Reading an antibody interface with an acetyltransferase

The starting design is an antibody Fv whose heavy and light chains both rest against an acetyltransferase from Actinomycetes. Nothing here has been made or measured: structures and outcomes alike are computed.

Target: MAEKSWQLRQDDRLVGTLTLEEIDMFWSDCRFEPAPAWDDLRPLFAASRDAWVRGDEEAALAADEAIHAEGLILVPDEGGDPITDFLIRINGETARFRH

Starting design: VH: EVQLVQSGAEVKKPGSSVKVSCKASGGGFSTDYYSWVRQAPGQGLEWMGGIGPDFGTTNYAQKFQGRVTITADESTSTAYMELSSLRSEDTAVYYCARVLPGPKREFIWGQGTLVTVSS VL: NFMLTQPHSVSESPGKTVTISCTRSSGDIGSVAVYWYQQRPGSAPTTVIYRNTKRPSGVPDRFSGSIDSSSNSASLTISGLKTEDEADYYCQSIDDSLKVMVFGGGTKLTVL

A model of the two together, with the target as the first chain:
Amino acid sequence: MAEKSWQLRQDDRLVGTLTLEEIDMFWSDCRFEPAPAWDDLRPLFAASRDAWVRGDEEAALAADEAIHAEGLILVPDEGGDPITDFLIRINGETARFRH
Amino acid sequence: EVQLVQSGAEVKKPGSSVKVSCKASGGGFSTDYYSWVRQAPGQGLEWMGGIGPDFGTTNYAQKFQGRVTITADESTSTAYMELSSLRSEDTAVYYCARVLPGPKREFIWGQGTLVTVSS
Amino acid sequence: NFMLTQPHSVSESPGKTVTISCTRSSGDIGSVAVYWYQQRPGSAPTTVIYRNTKRPSGVPDRFSGSIDSSSNSASLTISGLKTEDEADYYCQSIDDSLKVMVFGGGTKLTVL
């Protein structure tokens, strides 16, 4: 069976690729392979993760809003419409998203 | 420690509405998914719908479409389920449930709220 | 939507092993995570298996879960049965495309 995968893009830049590993309660848990453009976004995702870990919900929501404002899209490799409204978590070589 | 605390039992008349609350503790409210599941006396678990509070995205079981409204209030970490046009067959215990964040990812249940619909 | 079919009831003696099946009518059961819930009389359900095979903290290792792709089913196995295991057990799966959750009909476990 072909693996389900997406390109995470910002405008015309490839941020990285997500390859589906598990669907768990409407979350798509993926392997994340970063592209060079990821370096520009890594601090924002780290801030979100750190705020969630320490329980600072106000900071966490602000960081998540900032991520949403970056205009990221998920482009399915199999074809079909890009996903534009989604929650995404990226940590190292793993990512998960829900739309 | 993650906990879900629901509002107290209610007695309602047919044709009215009920709104059950579910307050979450332990963080992660906005990014979790909250489900509402009911159980009529002597019956099994029946999924009604759920919400992702971050974008307010709701999903409803077809059976309840048009009668159920699920909402979330991020400022109070509280999810709500409102069921309208109540009938006697809506008498049930109503549960909220959430998936824990992180590697555990277990489904945590609230204590349940008994709603009795009788004339 | 799909259905999850469980036996209505099972019974077994203390110290023995019981297996409760959960068969999915359409779509691959292995494509999404399966959960199992225990409900003792008068109590809210609690999770005993998440993501097919994993146990939450505090759930004894005599509870185990498995997936059988050939029969499109999940199973909950309880070894070393104790009288406190007497409860209703529900499996649960999802249709990720429709964003719908589905519970099995439930299985009443009696420990004789």
């Amino acid at each position: 069976m072909a693996e389900k995968s997406w390109q995470l893009r910002q405008d015309d830049r490839l941020v990285g690729t997500l390859t589906l590993e598990e669907i768990d309660m409407f979350w798509s848990d993926c392997r994340f392979e970063p592209a060079p453009a990821w370096d520009d976004l890594r601090p924002l995702f780290a801030a979100s993760r750190d705020a969630w870990v320490r329980g600072d919900e106000e900071a966490a929501l602000a960081a998540d809003e900032a991520i949403h404002a970056e205009g990221l899209i998920l482009v399915p490799d199999e074809g079909g419409d890009p996903i534009t409204d989604f929650l995404i978590r990226i940590n190292g070589e793993t990512a998960r998203f829900r739309h | 420690e993650v906990q879900l605390v629901q509002s107290g039992a209610e007695v309602k008349k047919p044709g009215s509405s009920v709104k059950v609350s579910c307050k979450a503790s332990g963080g992660g409210f906005s990014t979790d998914y909250y489900s509402w599941v009911r159980q009529a006396p002597g019956q099994g678990l029946e999924w009604m719908g759920g919400i992702g509070p971050d974008f307010g995205t709701t999903n409803y079981a077809q059976k309840f479409q048009g009668r159920v409204t699920i909402t979330a209030d991020e400022s109070t970490s509280t999810a709500y389920m409102e069921l309208s046009s109540l009938r006697s067959e809506d008498t049930a215990v109503y549960y909220c449930a959430r998936v824990l964040p992180g590697p555990k990812r277990e489904f945590i249940w609230g204590q349940g709220t008994l709603v009795t619909v009788s004339s | 939507n799909f259905m999850l079919t469980q036996p209505h009831s099972v019974s077994e003696s203390p110290g023995k092993t019981v297996t409760i099946s959960c068969t999915r009518s359409s779509g691959d059961i292995g494509s999404v995570a399966v959960y199992w819930y225990q409900q003792r009389p008068g109590s809210a359900p609690t999770t005993v298996i998440y993501r097919n095979t994993k146990r939450p903290s505090g759930v004894p290792d005599r509870f185990s879960g498995s997936i059988d792709s050939s029969s499109n089913s999940a199973s909950l196995t309880i070894s070393g049965l104790k009288t406190e295991d007497e409860a209703d057990y529900y499996c649960q799966s999802i249709d990720d495309s429709l964003k719908v959750m589905v519970f099995g009909g439930g299985t009443k476990l009696t420990v004789l």

Numbering is sequential along each chain. Antibody residues are marked heavy or light, and all others belong to the target.

The light chain lies along Glu22 to Phe26, and side chains from both chains surround Met25 and Phe26. The first two heavy-chain binding loops reach Trp52, His68, Leu87 and Arg98. Each mutant is built on and compared with the baseline, the best design so far.

Problem: Heavy Asp54 forms a salt bridge with Arg98. What does heavy D54F do?

Solution: The mutant is predicted to bind far more tightly and becomes the baseline. The ring lies against Leu87 and the helical residues Leu61, Asp64, Glu65 and His68, while neighboring heavy residues gain contacts too. Covering this patch probably outweighs the lost salt bridge.

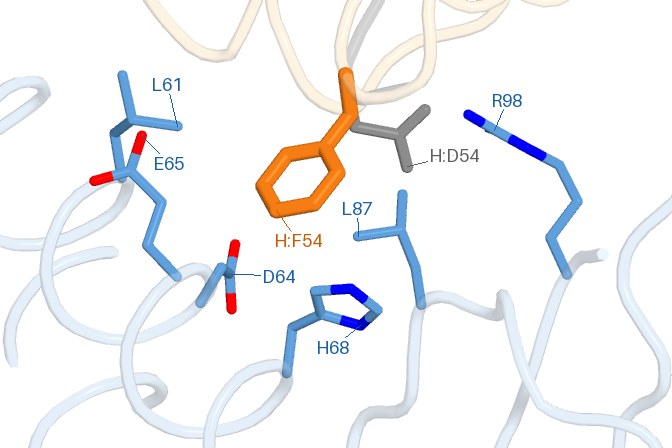
Heavy D54F, with the old side chain gray, the new one orange, and target residues including Leu61, His68 and Arg98 blue. The close-ups each come from a single predicted structure, whose polar contacts are dashed; a bond that most other predictions lack is treated as absent in the text.

Problem: Light Asp96 rests against Ile23. How does reversing its charge with light D96R fare?

Solution: It scores below the baseline. Arginine keeps the Ile23 contact but also meets Lys4, and the two positive charges likely repel.

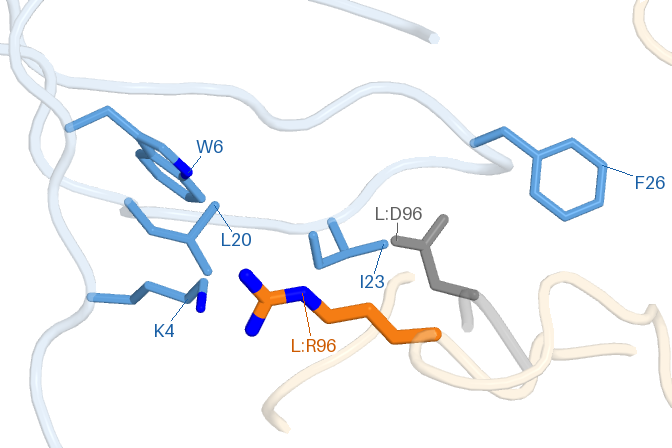
Light D96R with Lys4, Ile23 and Phe26.

Problem: Heavy Arg105 forms salt bridges with Asp24 and Asp29, close to Arg96, and light Val32 touches Ile23. What follows from heavy R105Y with light V32L?

Solution: The pair is predicted to bind more weakly. Tyrosine lies against Arg96, and leucine stays on Ile23. Losing the salt bridges is a plausible cause, although light Arg51 picks up Asp29 and neither substitution is tried alone.

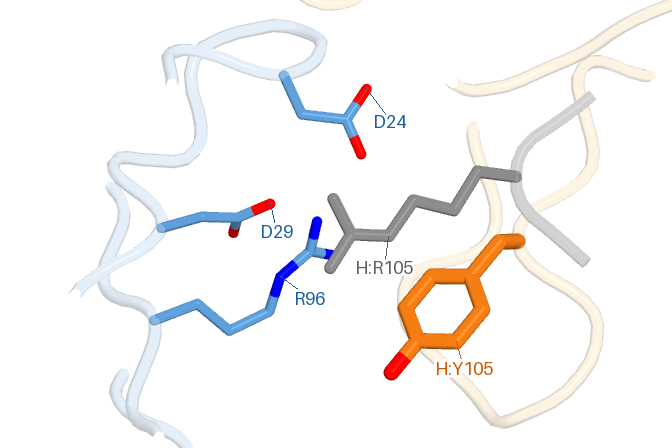
Heavy R105Y with Asp24, Asp29 and Arg96.

Problem: Heavy Pro101, in the third heavy loop, only grazes Trp52. What happens with heavy P101L?

Solution: It is predicted to be tolerated, and the baseline stays. Leucine reaches Trp27 and Arg89, but heavy Gly27 loses its backbone hydrogen bond to Glu57, so gains and losses may cancel.

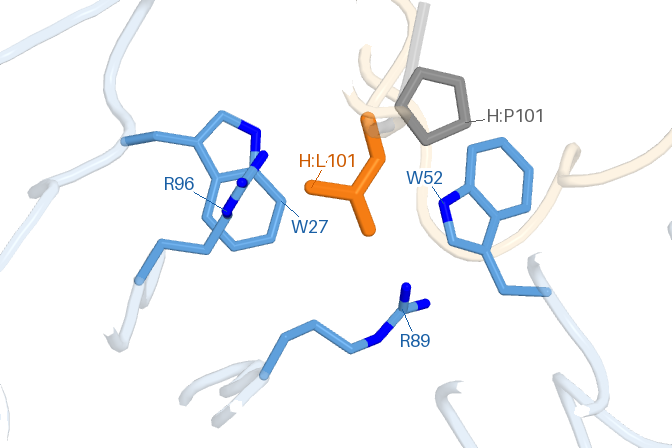
Heavy P101L with Trp27, Trp52 and Arg89.

Problem: Light Ile94 contacts Met25 and Phe26. Does shortening it with light I94V matter?

Solution: The mutant scores about level with the baseline and is not kept. Valine touches both residues, suggesting that the extra carbon is dispensable.

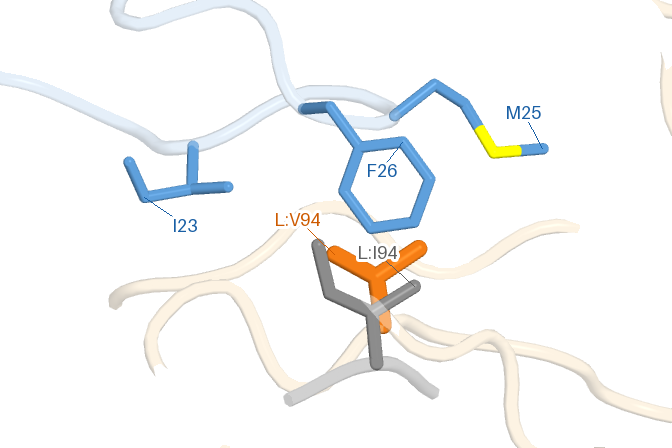
Light I94V with Ile23, Met25 and Phe26.

Problem: Heavy Phe55 sits against His68, Asp85, Phe86 and Leu87. What does the larger ring of heavy F55W bring?

Solution: The substitution is predicted to be damaging. Tryptophan loses Leu87, and the first heavy loop loses contacts with Glu57, Leu61 and Asp64. The bulk may disturb how both loops sit.

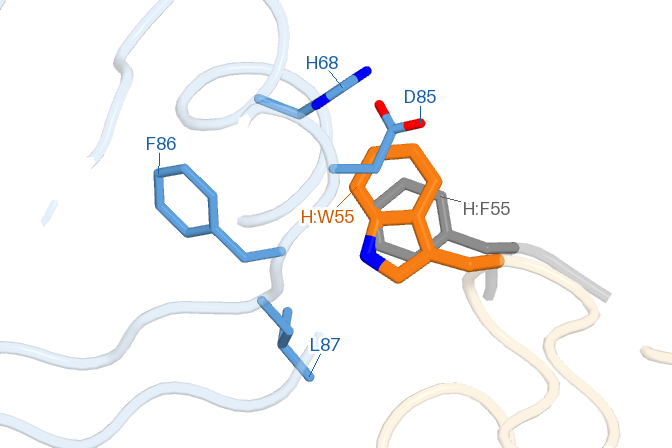
Heavy F55W with His68, Asp85, Phe86 and Leu87.

Problem: Light Ala33 touches Asp24 and shares a backbone hydrogen bond with Ile23, while light Gln92 contacts Met25. How do light A33K and light Q92I fare together?

Solution: They score far below the baseline. Lysine gains a salt bridge to Glu22, but the backbone bond disappears, and isoleucine finds no lasting contact. The close fit along this strand appears disrupted, though either substitution could be responsible.

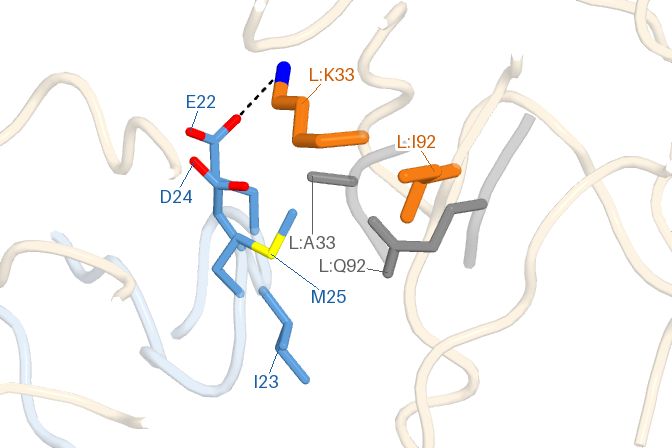
Light A33K and light Q92I with Glu22, Ile23, Asp24 and Met25.

Problem: Light Asp95 only brushes Phe26. What comes of lengthening it with light D95E?

Solution: Predicted binding hardly changes, so the baseline stands. Glutamate makes no consistent target contact, which probably leaves it little influence.

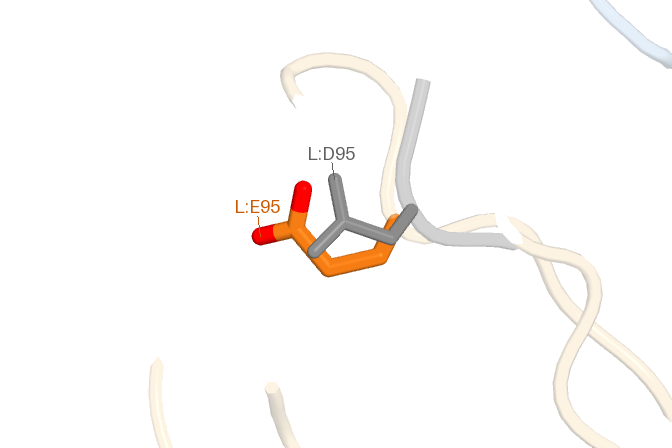
Light D95E, with no target residue near enough to draw.

Problem: Heavy Pro101 still lies just within reach of Trp52. What about heavy P101S?

Solution: This mutant is predicted to bind more tightly and is the new baseline. The serine backbone hydrogen-bonds to Arg89, and heavy Pro103 settles on Trp52, although heavy Asp32 loses its bond to Arg98. A small, flexible residue may let the loop approach in a way that neither proline nor leucine allows.

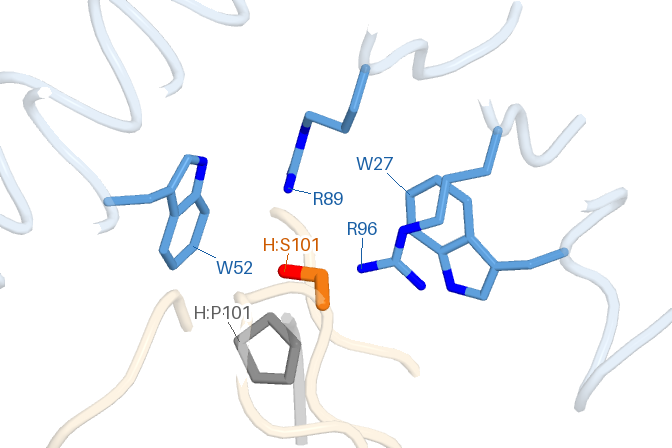
Heavy P101S with Trp52, Arg89 and Arg96.

Problem: Heavy Phe55 covers His68 and Asp85 through Leu87. How does a positive charge, heavy F55R, do here?

Solution: It scores below the baseline. Arginine hydrogen-bonds to His68 and touches Asp85, but gives up Phe86 and Leu87. As with tryptophan, lost nonpolar contact is a likely cost.

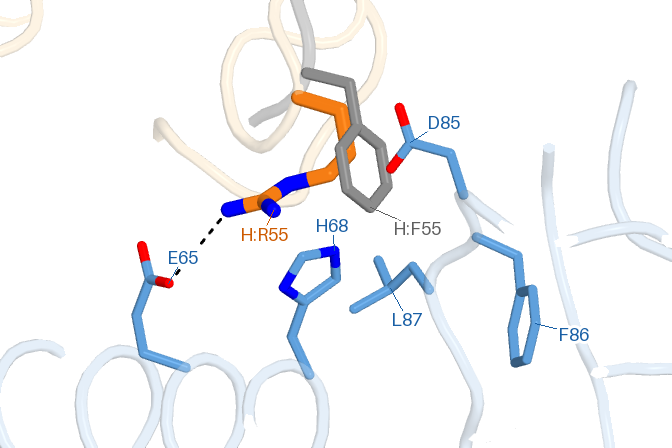
Heavy F55R with His68, Asp85, Phe86 and Leu87.

Problem: Heavy Phe54 meets Leu61, Asp64, Glu65, His68 and Leu87. What happens with a different ring, heavy F54H?

Solution: The mutant is predicted to bind more weakly. Histidine leaves the helix and only skims Leu87, presumably being too small and polar for this patch.

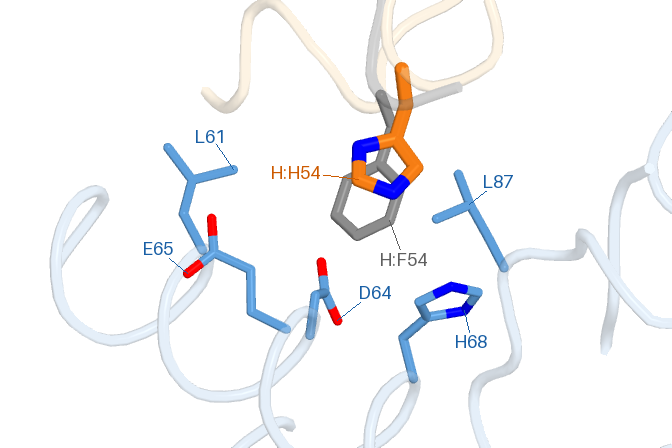
Heavy F54H with Leu61, Asp64, His68 and Leu87.

Problem: Heavy Gly27 makes a backbone hydrogen bond to Glu57, and heavy Tyr33 rests on Phe26. What do heavy G27L and heavy Y33R do?

Solution: Together they are predicted to be damaging. Leucine touches Trp52, Gly55 and Glu57 but loses the hydrogen bond, while arginine contacts Phe26 and Arg98. The lost bond or the replaced aromatic ring could be to blame, and the two cannot be separated.

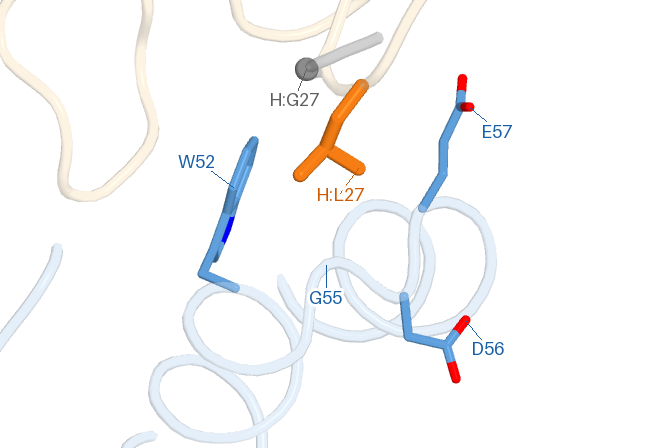
Heavy G27L with Trp52, Gly55 and Glu57.

Problem: Heavy Pro103 leans on Trp52. What is the effect of heavy P103F?

Solution: It scores about the same and is not carried forward. Phenylalanine keeps Trp52 and adds Arg49; the contacts do not explain why this brings no gain.

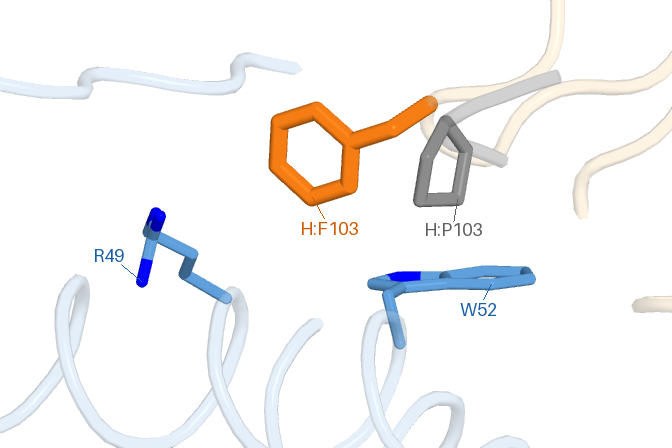
Heavy P103F with Arg49 and Trp52.

Problem: Light Asp95 sits at the fringe of Phe26. Does an aromatic residue, light D95F, change things?

Solution: The substitution is predicted to be neutral, leaving the baseline in place. Like glutamate, phenylalanine makes no lasting contact, so this position seems peripheral.

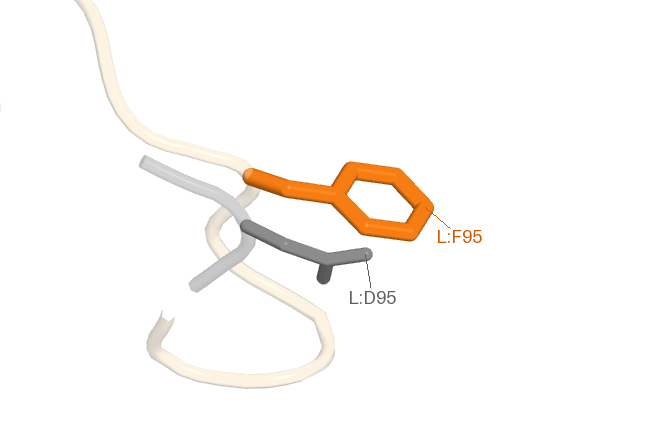
Light D95F, with no target residue close enough to show.

Problem: Heavy Phe54 spans the helical patch and Leu87, and heavy Ser101 bonds to Arg89. How does heavy F54L with heavy S101W fare?

Solution: The mutant is predicted to bind far more weakly. Tryptophan keeps the backbone bond, hydrogen-bonds to Asp64 and touches a broad surface including Trp27 and Trp52. Leucine, however, retains only Leu87, which heavy Phe55 loses. Uncovering the helix may be the cost, or tryptophan may crowd its neighbors.

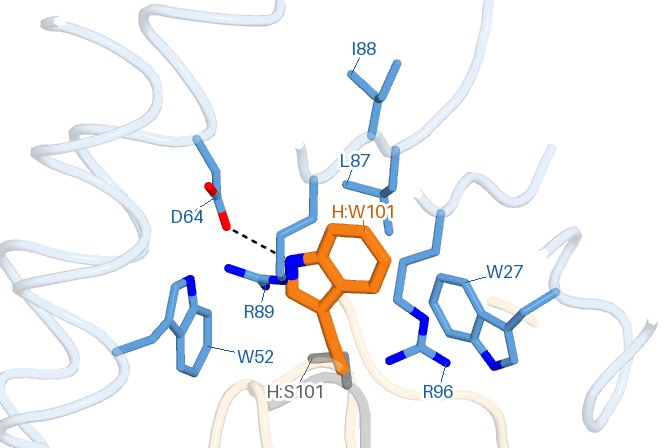
Heavy S101W with Trp27, Trp52, Asp64 and Arg89.

Problem: Heavy Gly28 scarcely reaches Trp52, and heavy Val99 touches Met25. What results from heavy G28V with heavy V99H?

Solution: The pair is predicted to be advantageous and becomes the baseline. Valine fits against Trp52, Glu57 and Leu61, histidine stays on Met25, and heavy Asp32 regains its bond to Arg98. The added packing is a plausible reason, but neither substitution can be credited alone.

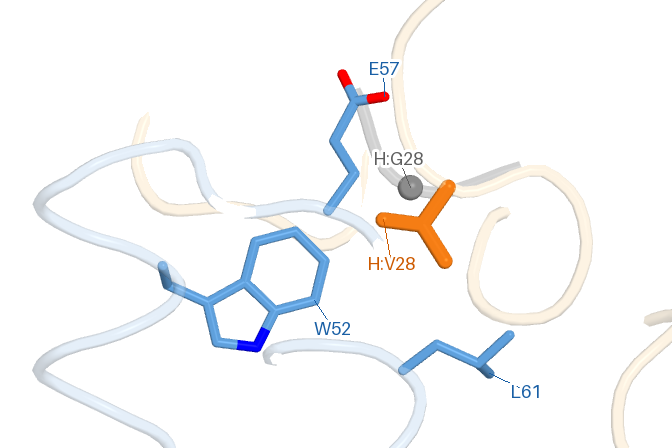
Heavy G28V with Trp52, Glu57 and Leu61.

Problem: Heavy Phe107 also borders Met25. What does heavy F107L do?

Solution: It scores roughly level, and the baseline is retained. Leucine still contacts Met25, so an aromatic ring seems unnecessary here.

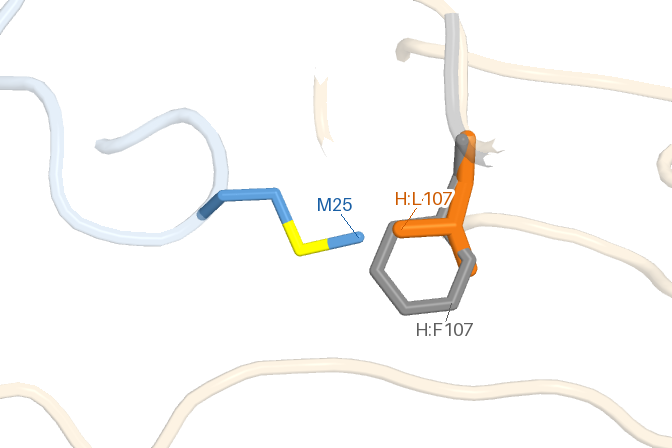
Heavy F107L with Met25.

The best design overall carries heavy G28V, D54F, V99H and P101S, with the light chain unchanged. It is predicted to bind far more tightly than the start, and its interface is modelled with confidence.

Final design: VH: EVQLVQSGAEVKKPGSSVKVSCKASGGVFSTDYYSWVRQAPGQGLEWMGGIGPFFGTTNYAQKFQGRVTITADESTSTAYMELSSLRSEDTAVYYCARHLSGPKREFIWGQGTLVTVSS VL: NFMLTQPHSVSESPGKTVTISCTRSSGDIGSVAVYWYQQRPGSAPTTVIYRNTKRPSGVPDRFSGSIDSSSNSASLTISGLKTEDEADYYCQSIDDSLKVMVFGGGTKLTVL

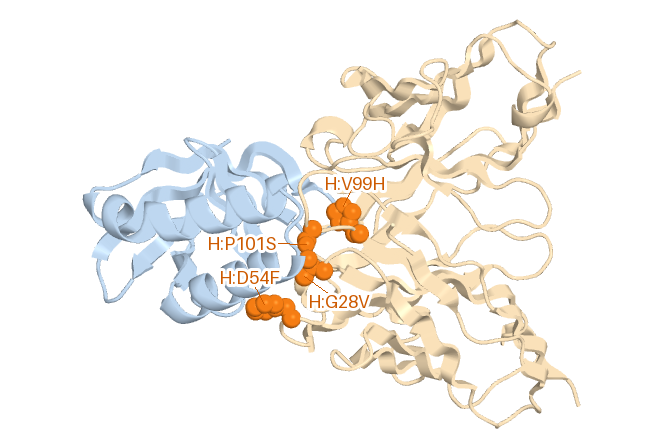
The final complex, with the target pale blue, the antibody pale orange, and side chains that differ from the start as orange spheres.

Against this target, the predictions favor phenylalanine at heavy 54 and heavy 55, covering the helical surface from Leu61 to His68 and nearby Leu87. They favor serine at heavy 101, whose backbone bonds to Arg89 and Arg96 in the final model, and heavy Val28 near Trp52 in combination with heavy His99. Around Met25 and Phe26, nonpolar contact seems to matter more than exact size at light 94 and heavy 107. Evidence from paired substitutions supports keeping heavy Arg105 for its salt bridges, light Ala33 and heavy Gly27 for their backbone bonds, and light Gln92 and heavy Tyr33 for their packing.

The predictions argue against aspartate or histidine at heavy 54, tryptophan or arginine at heavy 55, and a positive charge at light 96 beside Lys4. Added bulk is no sure gain, particularly when existing contacts are lost along the way.